# Mutating a minibinder against a Desulfovibrionales ABC transporter

The target is an ABC transporter from Desulfovibrionales, possibly just one domain of it. All structures and binding effects here are computed rather than measured.

Target: MRSFLCFFALVCLAACSTTSQHKPGDFQAPVQRGLEENSTIERPFQVNDPWEGFNRNMYHFNAQLDRYVYLPVVRVYEQVLPDSVQKGISNIFNNLKEIPIFVNSVLQGKAKKASVSLGRFIFNTTIGLGGIMDVLGNGGIPQENEDFGQTLGFWGVPPGPYLVLPVFGPSNMRDTAGLVPNAAMTLNPADFVFDGLSWTVRSSASLGVYAVWAVDARHQIKFRYYETGSPFEYQLVRFLYMKKRELDIAK

Starting binder: KKKEKKKKLLKKIKKQTKKIIKFLKISAYKNKKEAGEDNKELNKMIDSWSSEETKILKIFMKEAEKILQ

The 69-residue binder rests two helices on the target. On the first, Ile20, Phe23 and Leu24 cover a hydrophobic patch that includes target Pro44, Phe45, Phe232 and Phe239. On the second, Trp49 meets the target loop around Pro231, while Leu57, Phe60 and Ile67 follow the target helix from Leu236 onward.

Each trial mutates the incumbent, the best binder so far.

## Trial 1: Leucines in place of Met45 and Glu63

Are these second-helix mutations likely to make the binder stickier?

Result: No, likely far less sticky. Met45 originally touches target Gly25 and Asp26, and Glu63 has no steady partner. The variant finds no reliable pose, so neither mutation can be singled out.

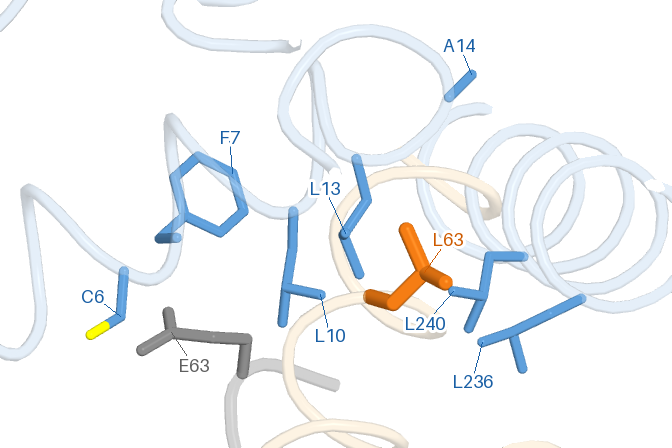
Leucine in place of Glu63, overlaid on the earlier pose near target Leu236 and Leu240, with old side chains gray, new ones orange and target residues blue. The close-ups each come from a single predicted structure, whose polar contacts are dashed; a bond that most other predictions lack is treated as absent in the text.

## Trial 2: Phenylalanine in place of Glu63

Would this variant bind less well than the incumbent?

Result: Yes, far less well, by prediction. Again no dependable pose emerges. Contacts don't explain it, but both trials suggest that position 63 tolerates hydrophobic side chains poorly.

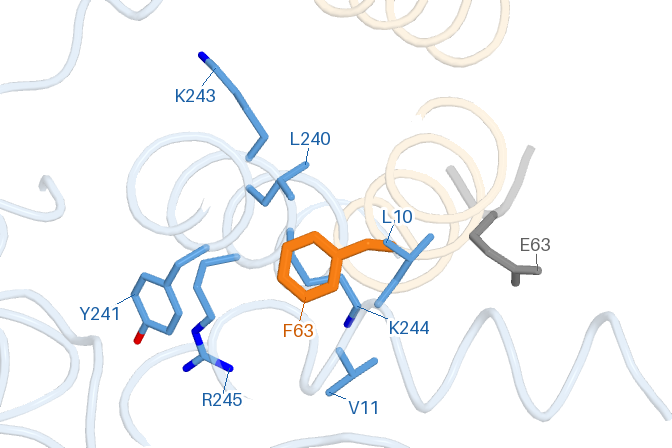
Phenylalanine in place of Glu63, overlaid on the earlier pose near target Leu240 and Lys244.

## Trial 3: Methionine in place of Phe60, serine in place of Ala64

Before ordering this variant, should we expect better or worse binding?

Result: Much worse, in the model. Phe60 lies against target Leu240, Lys243, Lys244 and Leu247, and Ala64 against Leu247. Trading a broad ring for a flexible chain while adding a hydroxyl may weaken this greasy seam, and the pose becomes uncertain.

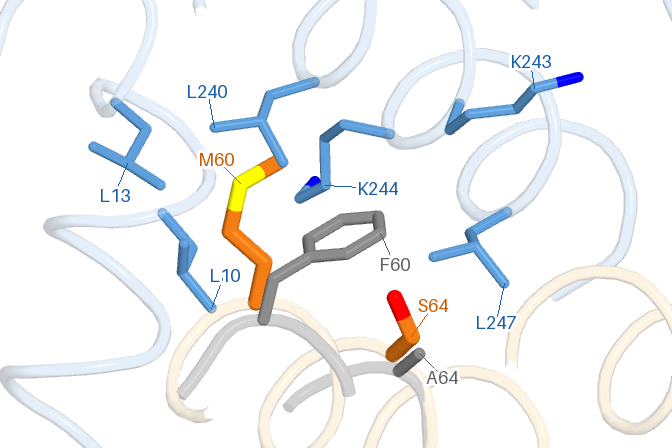
Methionine and serine in place of Phe60 and Ala64, overlaid on the earlier pose near target Leu247.

## Trial 4: Aspartate in place of Ile56

Is this second-helix mutation likely to tighten the binder's grip?

Result: No, it likely loosens it greatly. Ile56 only grazes target Thr228, Leu236 and Leu240, yet the variant has no convincing placement. A charge beside those leucines may be costly to shield from water.

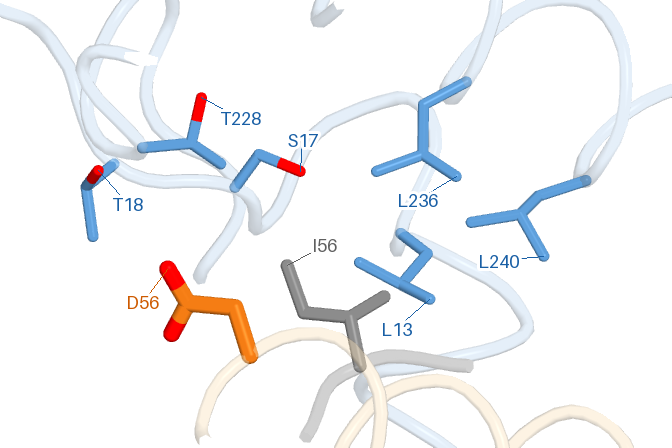
Aspartate in place of Ile56, overlaid on the earlier pose near target Leu236 and Leu240.

## Trial 5: Phenylalanine in place of Gln16

Would this first-helix variant bind less well?

Result: Yes, predicted binding falls sharply. Gln16 sits against target Phe239 and hydrogen-bonds to Lys243. Phenylalanine is bulkier and cannot make that bond, which may be why no trustworthy pose appears.

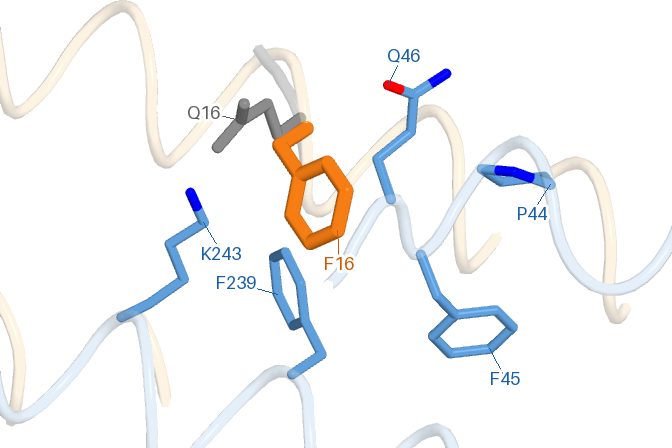
Phenylalanine in place of Gln16, overlaid on the earlier pose near target Phe239 and Lys243.

## Trial 6: Lysine in place of Glu52

Is this one to order, with better binding, or a step down?

Result: Predicted binding improves, and this becomes the incumbent. Lysine keeps the second helix's contact with target Thr228 and adds a hydrogen bond to the backbone of Glu227. Removing a negative charge near that acidic residue may also help.

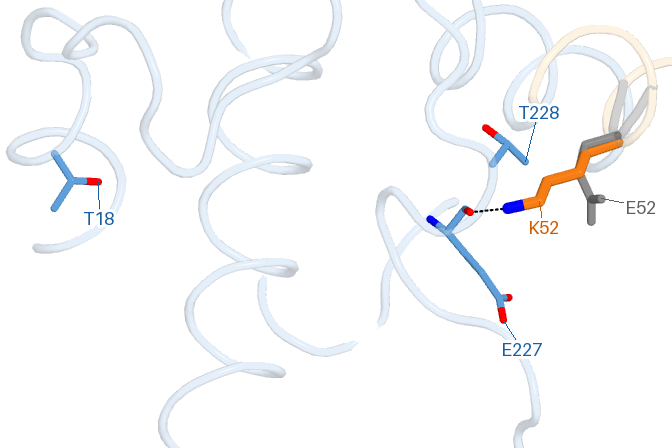
Lysine in place of Glu52, beside target Glu227 and Thr228.

## Trial 7: Leucine in place of Lys6, serine in place of Thr17

Are these first-helix mutations likely to add stickiness?

Result: No, it is likely about unchanged, so the incumbent stays. Leu6 settles on target Ala250, which lysine only brushed, and position 17 still skims Phe239. Elsewhere, the second helix gains contacts with target Leu236 and Phe239 but loses some with Lys244 and Leu247, perhaps an even trade.

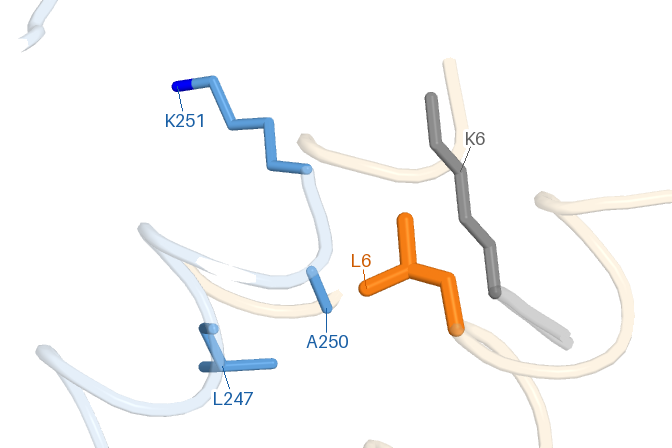
Leucine in place of Lys6, near target Ala250 and Lys251.

## Trial 8: Leucines in place of Ile20 and Phe23

Would this pair weaken binding?

Result: Yes, greatly, the model predicts. Position 20 keeps target Phe45 and Phe239 but loses Pro44. Position 23 gives up target Pro44, Phe45 and Phe232 for Leu35. The pose shifts, and a new salt bridge from binder Lys12 to target Glu246 does not rescue it. This patch seems to need shape as well as greasiness.

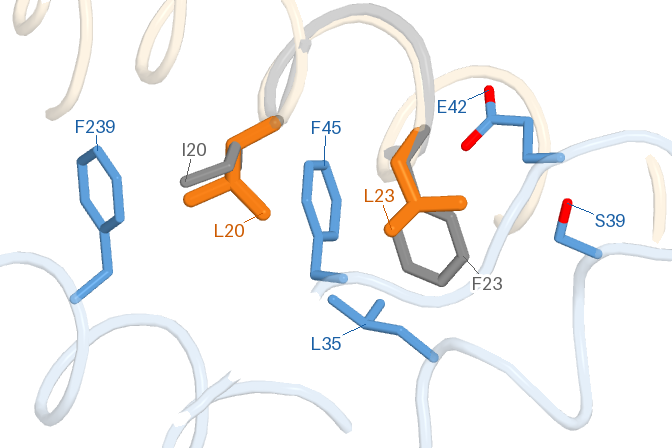
Leucines in place of Ile20 and Phe23, near target Leu35, Phe45 and Phe239, with the old binder overlaid on the new pose.

## Trial 9: Glutamate in place of Leu42, tyrosine in place of Met45

If we order this variant, is binding likely to rise or fall?

Result: It is predicted to rise, and both second-helix mutations carry forward. Leu42 hardly reaches target Arg33, whereas glutamate forms a salt bridge with it. Met45 has no steady contact in the incumbent, whereas tyrosine hydrogen-bonds to the backbone of target Gly229. Either polar link could contribute.

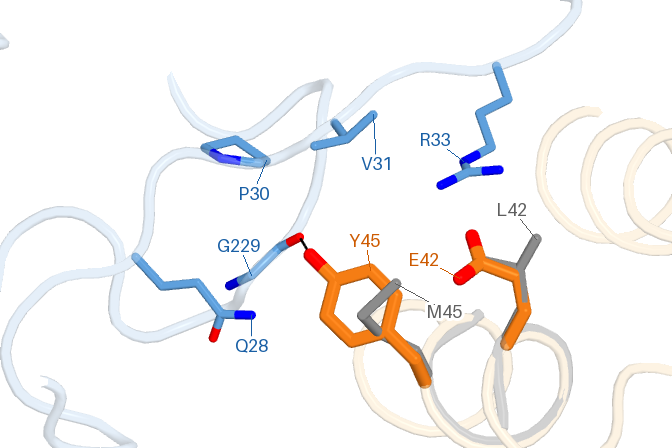
Glutamate and tyrosine in place of Leu42 and Met45, beside target Arg33 and Gly229.

## Trial 10: Glutamate in place of Lys19, methionine in place of Leu57

Is a stickier binder likely to follow?

Result: No, likely a less sticky one. Glu19 makes fuller contact with target Pro44, and Met57 adds Phe239 to Leu236. However, binder Lys12 now sits near the like-charged target Lys243, and contacts with target Lys244 and Lys251 are lost. Those costs may outweigh the local gains.

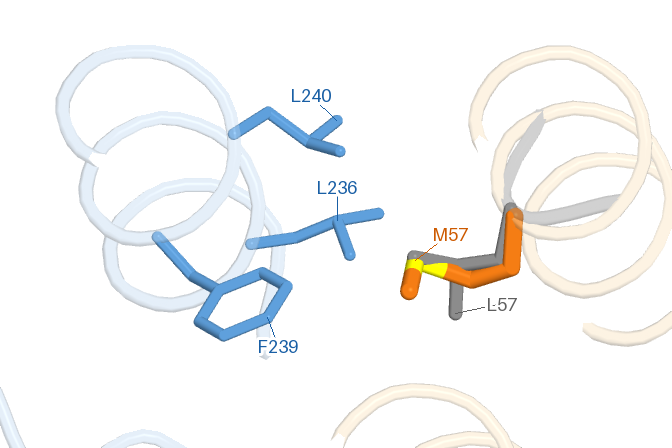
Methionine in place of Leu57, near target Leu236 and Phe239.

## Trial 11: Aspartate in place of Leu9, asparagine in place of Tyr45

Would this variant bind less well than the incumbent?

Result: Yes, less well, as modelled. Leu9's light touch on target Glu246, Leu247 and Ala250 disappears, and the shorter asparagine loses tyrosine's bond to target Gly229. The pose moves, and either mutation could be responsible.

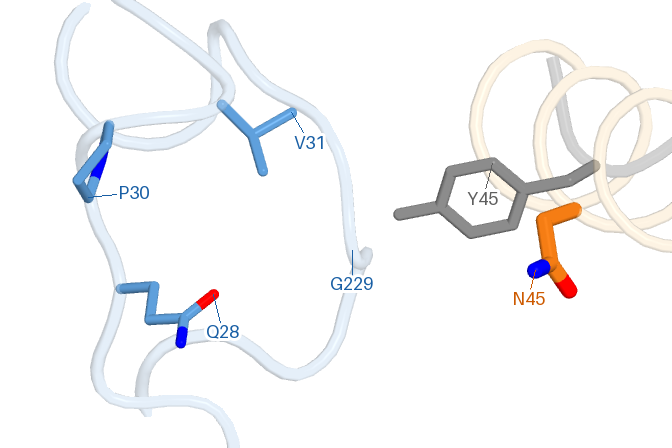
Asparagine in place of Tyr45, with target Pro30 and Gly229.

## Trial 12: Tyrosine in place of Phe23, leucine in place of Ala64

Ordered alongside the incumbent, would this bind better or worse?

Result: Far worse, by prediction. Tyr23 keeps target Phe45 and gains Ile41 but loses Pro44 and Phe232. Leu64 still meets target Leu247, while nearby Phe60 loses target Lys243 and Lys244. The added hydroxyl may suit the hydrophobic patch poorly, or the larger leucine may crowd its neighbors.

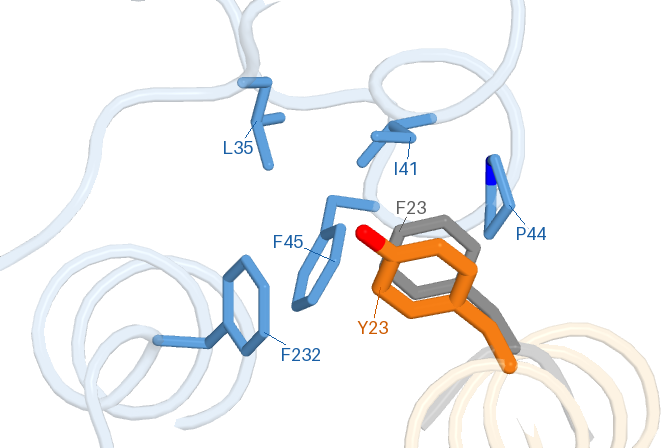
Tyrosine in place of Phe23, among target Ile41, Pro44, Phe45 and Phe232.

## Trial 13: Aspartates in place of Glu53 and Ile59

Are these second-helix mutations likely to make the binder stickier?

Result: Yes, likely stickier, and both are kept. The shorter Asp53 preserves the hydrogen bond to target Ser230 and now touches Leu236, while position 59 has no steady partner before or after. Binder Tyr45, Trp49 and Leu57 gain contacts with target Gly229, Phe232 and Phe239, respectively, though Lys52 loses its backbone bond. Snugger seating may explain the gain, but neither mutation is tested alone.

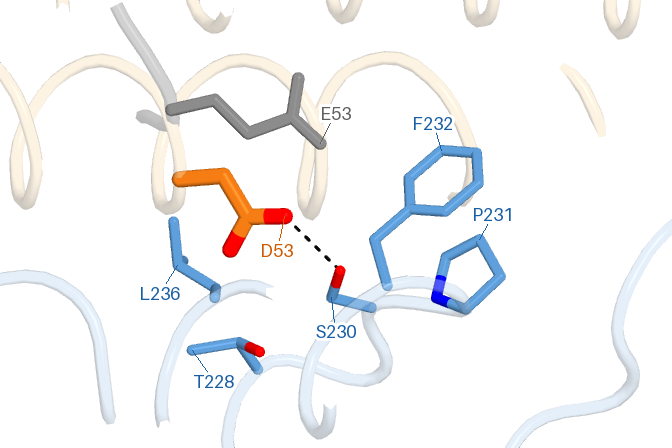
Aspartate in place of Glu53, near target Ser230 and Leu236.

## Trial 14: Glutamate in place of Leu9

Would this first-helix variant bind less well?

Result: Yes, weaker binding is expected. Leu9 rests on target Leu247, whereas glutamate puts a negative charge near target Glu246. Repulsion and lost packing are plausible causes, and would also fit the aspartate in trial 11.

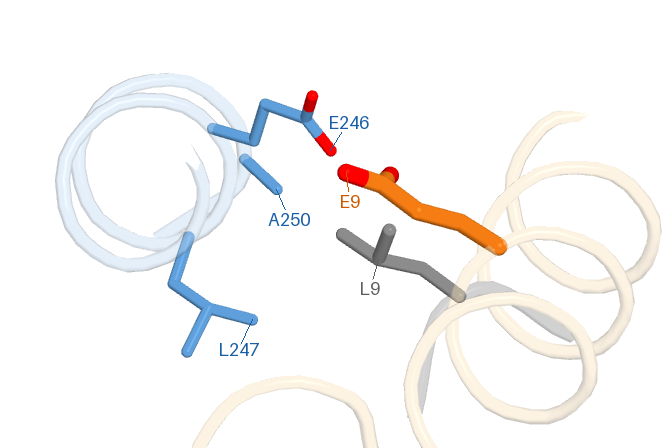
Glutamate in place of Leu9, near target Glu246 and Leu247.

## Trial 15: Methionine in place of Glu42, glutamine in place of Lys52

For someone placing an order, is this better or worse?

Result: Neither, as predicted binding is about the same, and the incumbent stays. Glu42 by now only brushes target Arg33, and methionine just grazes target Ser20. Gln52 touches target Thr228 as lysine does. Neither original charge appears essential.

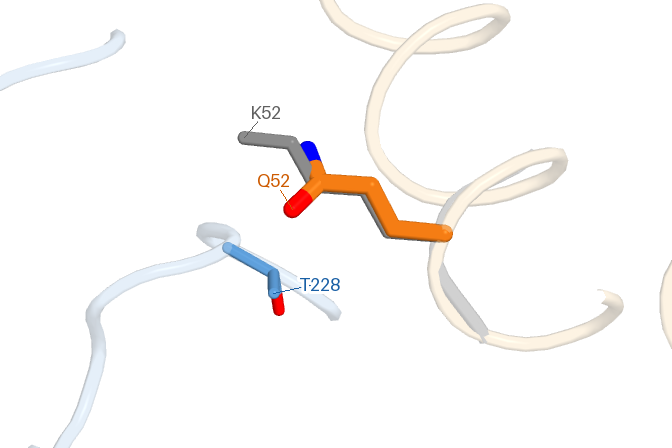
Glutamine in place of Lys52, beside target Thr228, with the old binder overlaid on the new pose.

## What this target wants from a binder

The best design comes from trial 13 and carries Glu42, Tyr45, Lys52, Asp53 and Asp59, all on the second helix. It is predicted to bind far better than the start, with a confidently modelled interface.

Final binder: KKKEKKKKLLKKIKKQTKKIIKFLKISAYKNKKEAGEDNKEENKYIDSWSSKDTKILKDFMKEAEKILQ

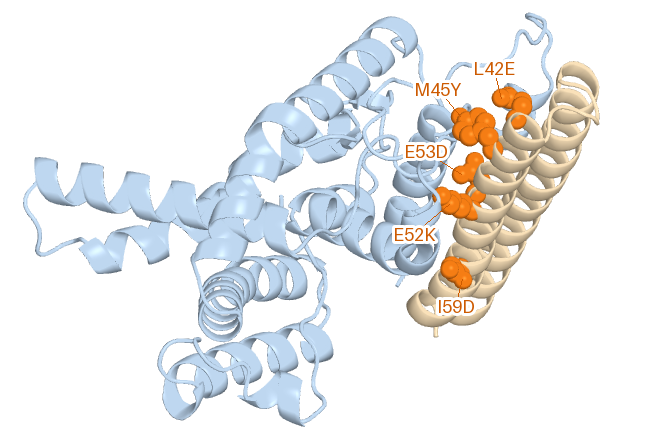
The final complex, with the target pale blue, the binder pale orange and mutated side chains as orange spheres.

The predictions favor keeping the binder's hydrophobic contacts: Ile20 and Phe23 on the patch around target Pro44, Trp49 by target Pro231, and Leu9, Leu57, Phe60 and a small Ala64 along the target helix. Gln16 supplies a polar partner for target Lys243.

Along the target loop from Glu227 to Ser230, they favor polar side chains on the binder: tyrosine at 45, lysine or perhaps glutamine at 52, and aspartate at 53, though most of this evidence comes from paired mutations.

They argue against acidic residues at binder positions 9 and 56, phenylalanine at 16, large hydrophobic residues at 63, and reshaping the packing around Phe23 and Phe60.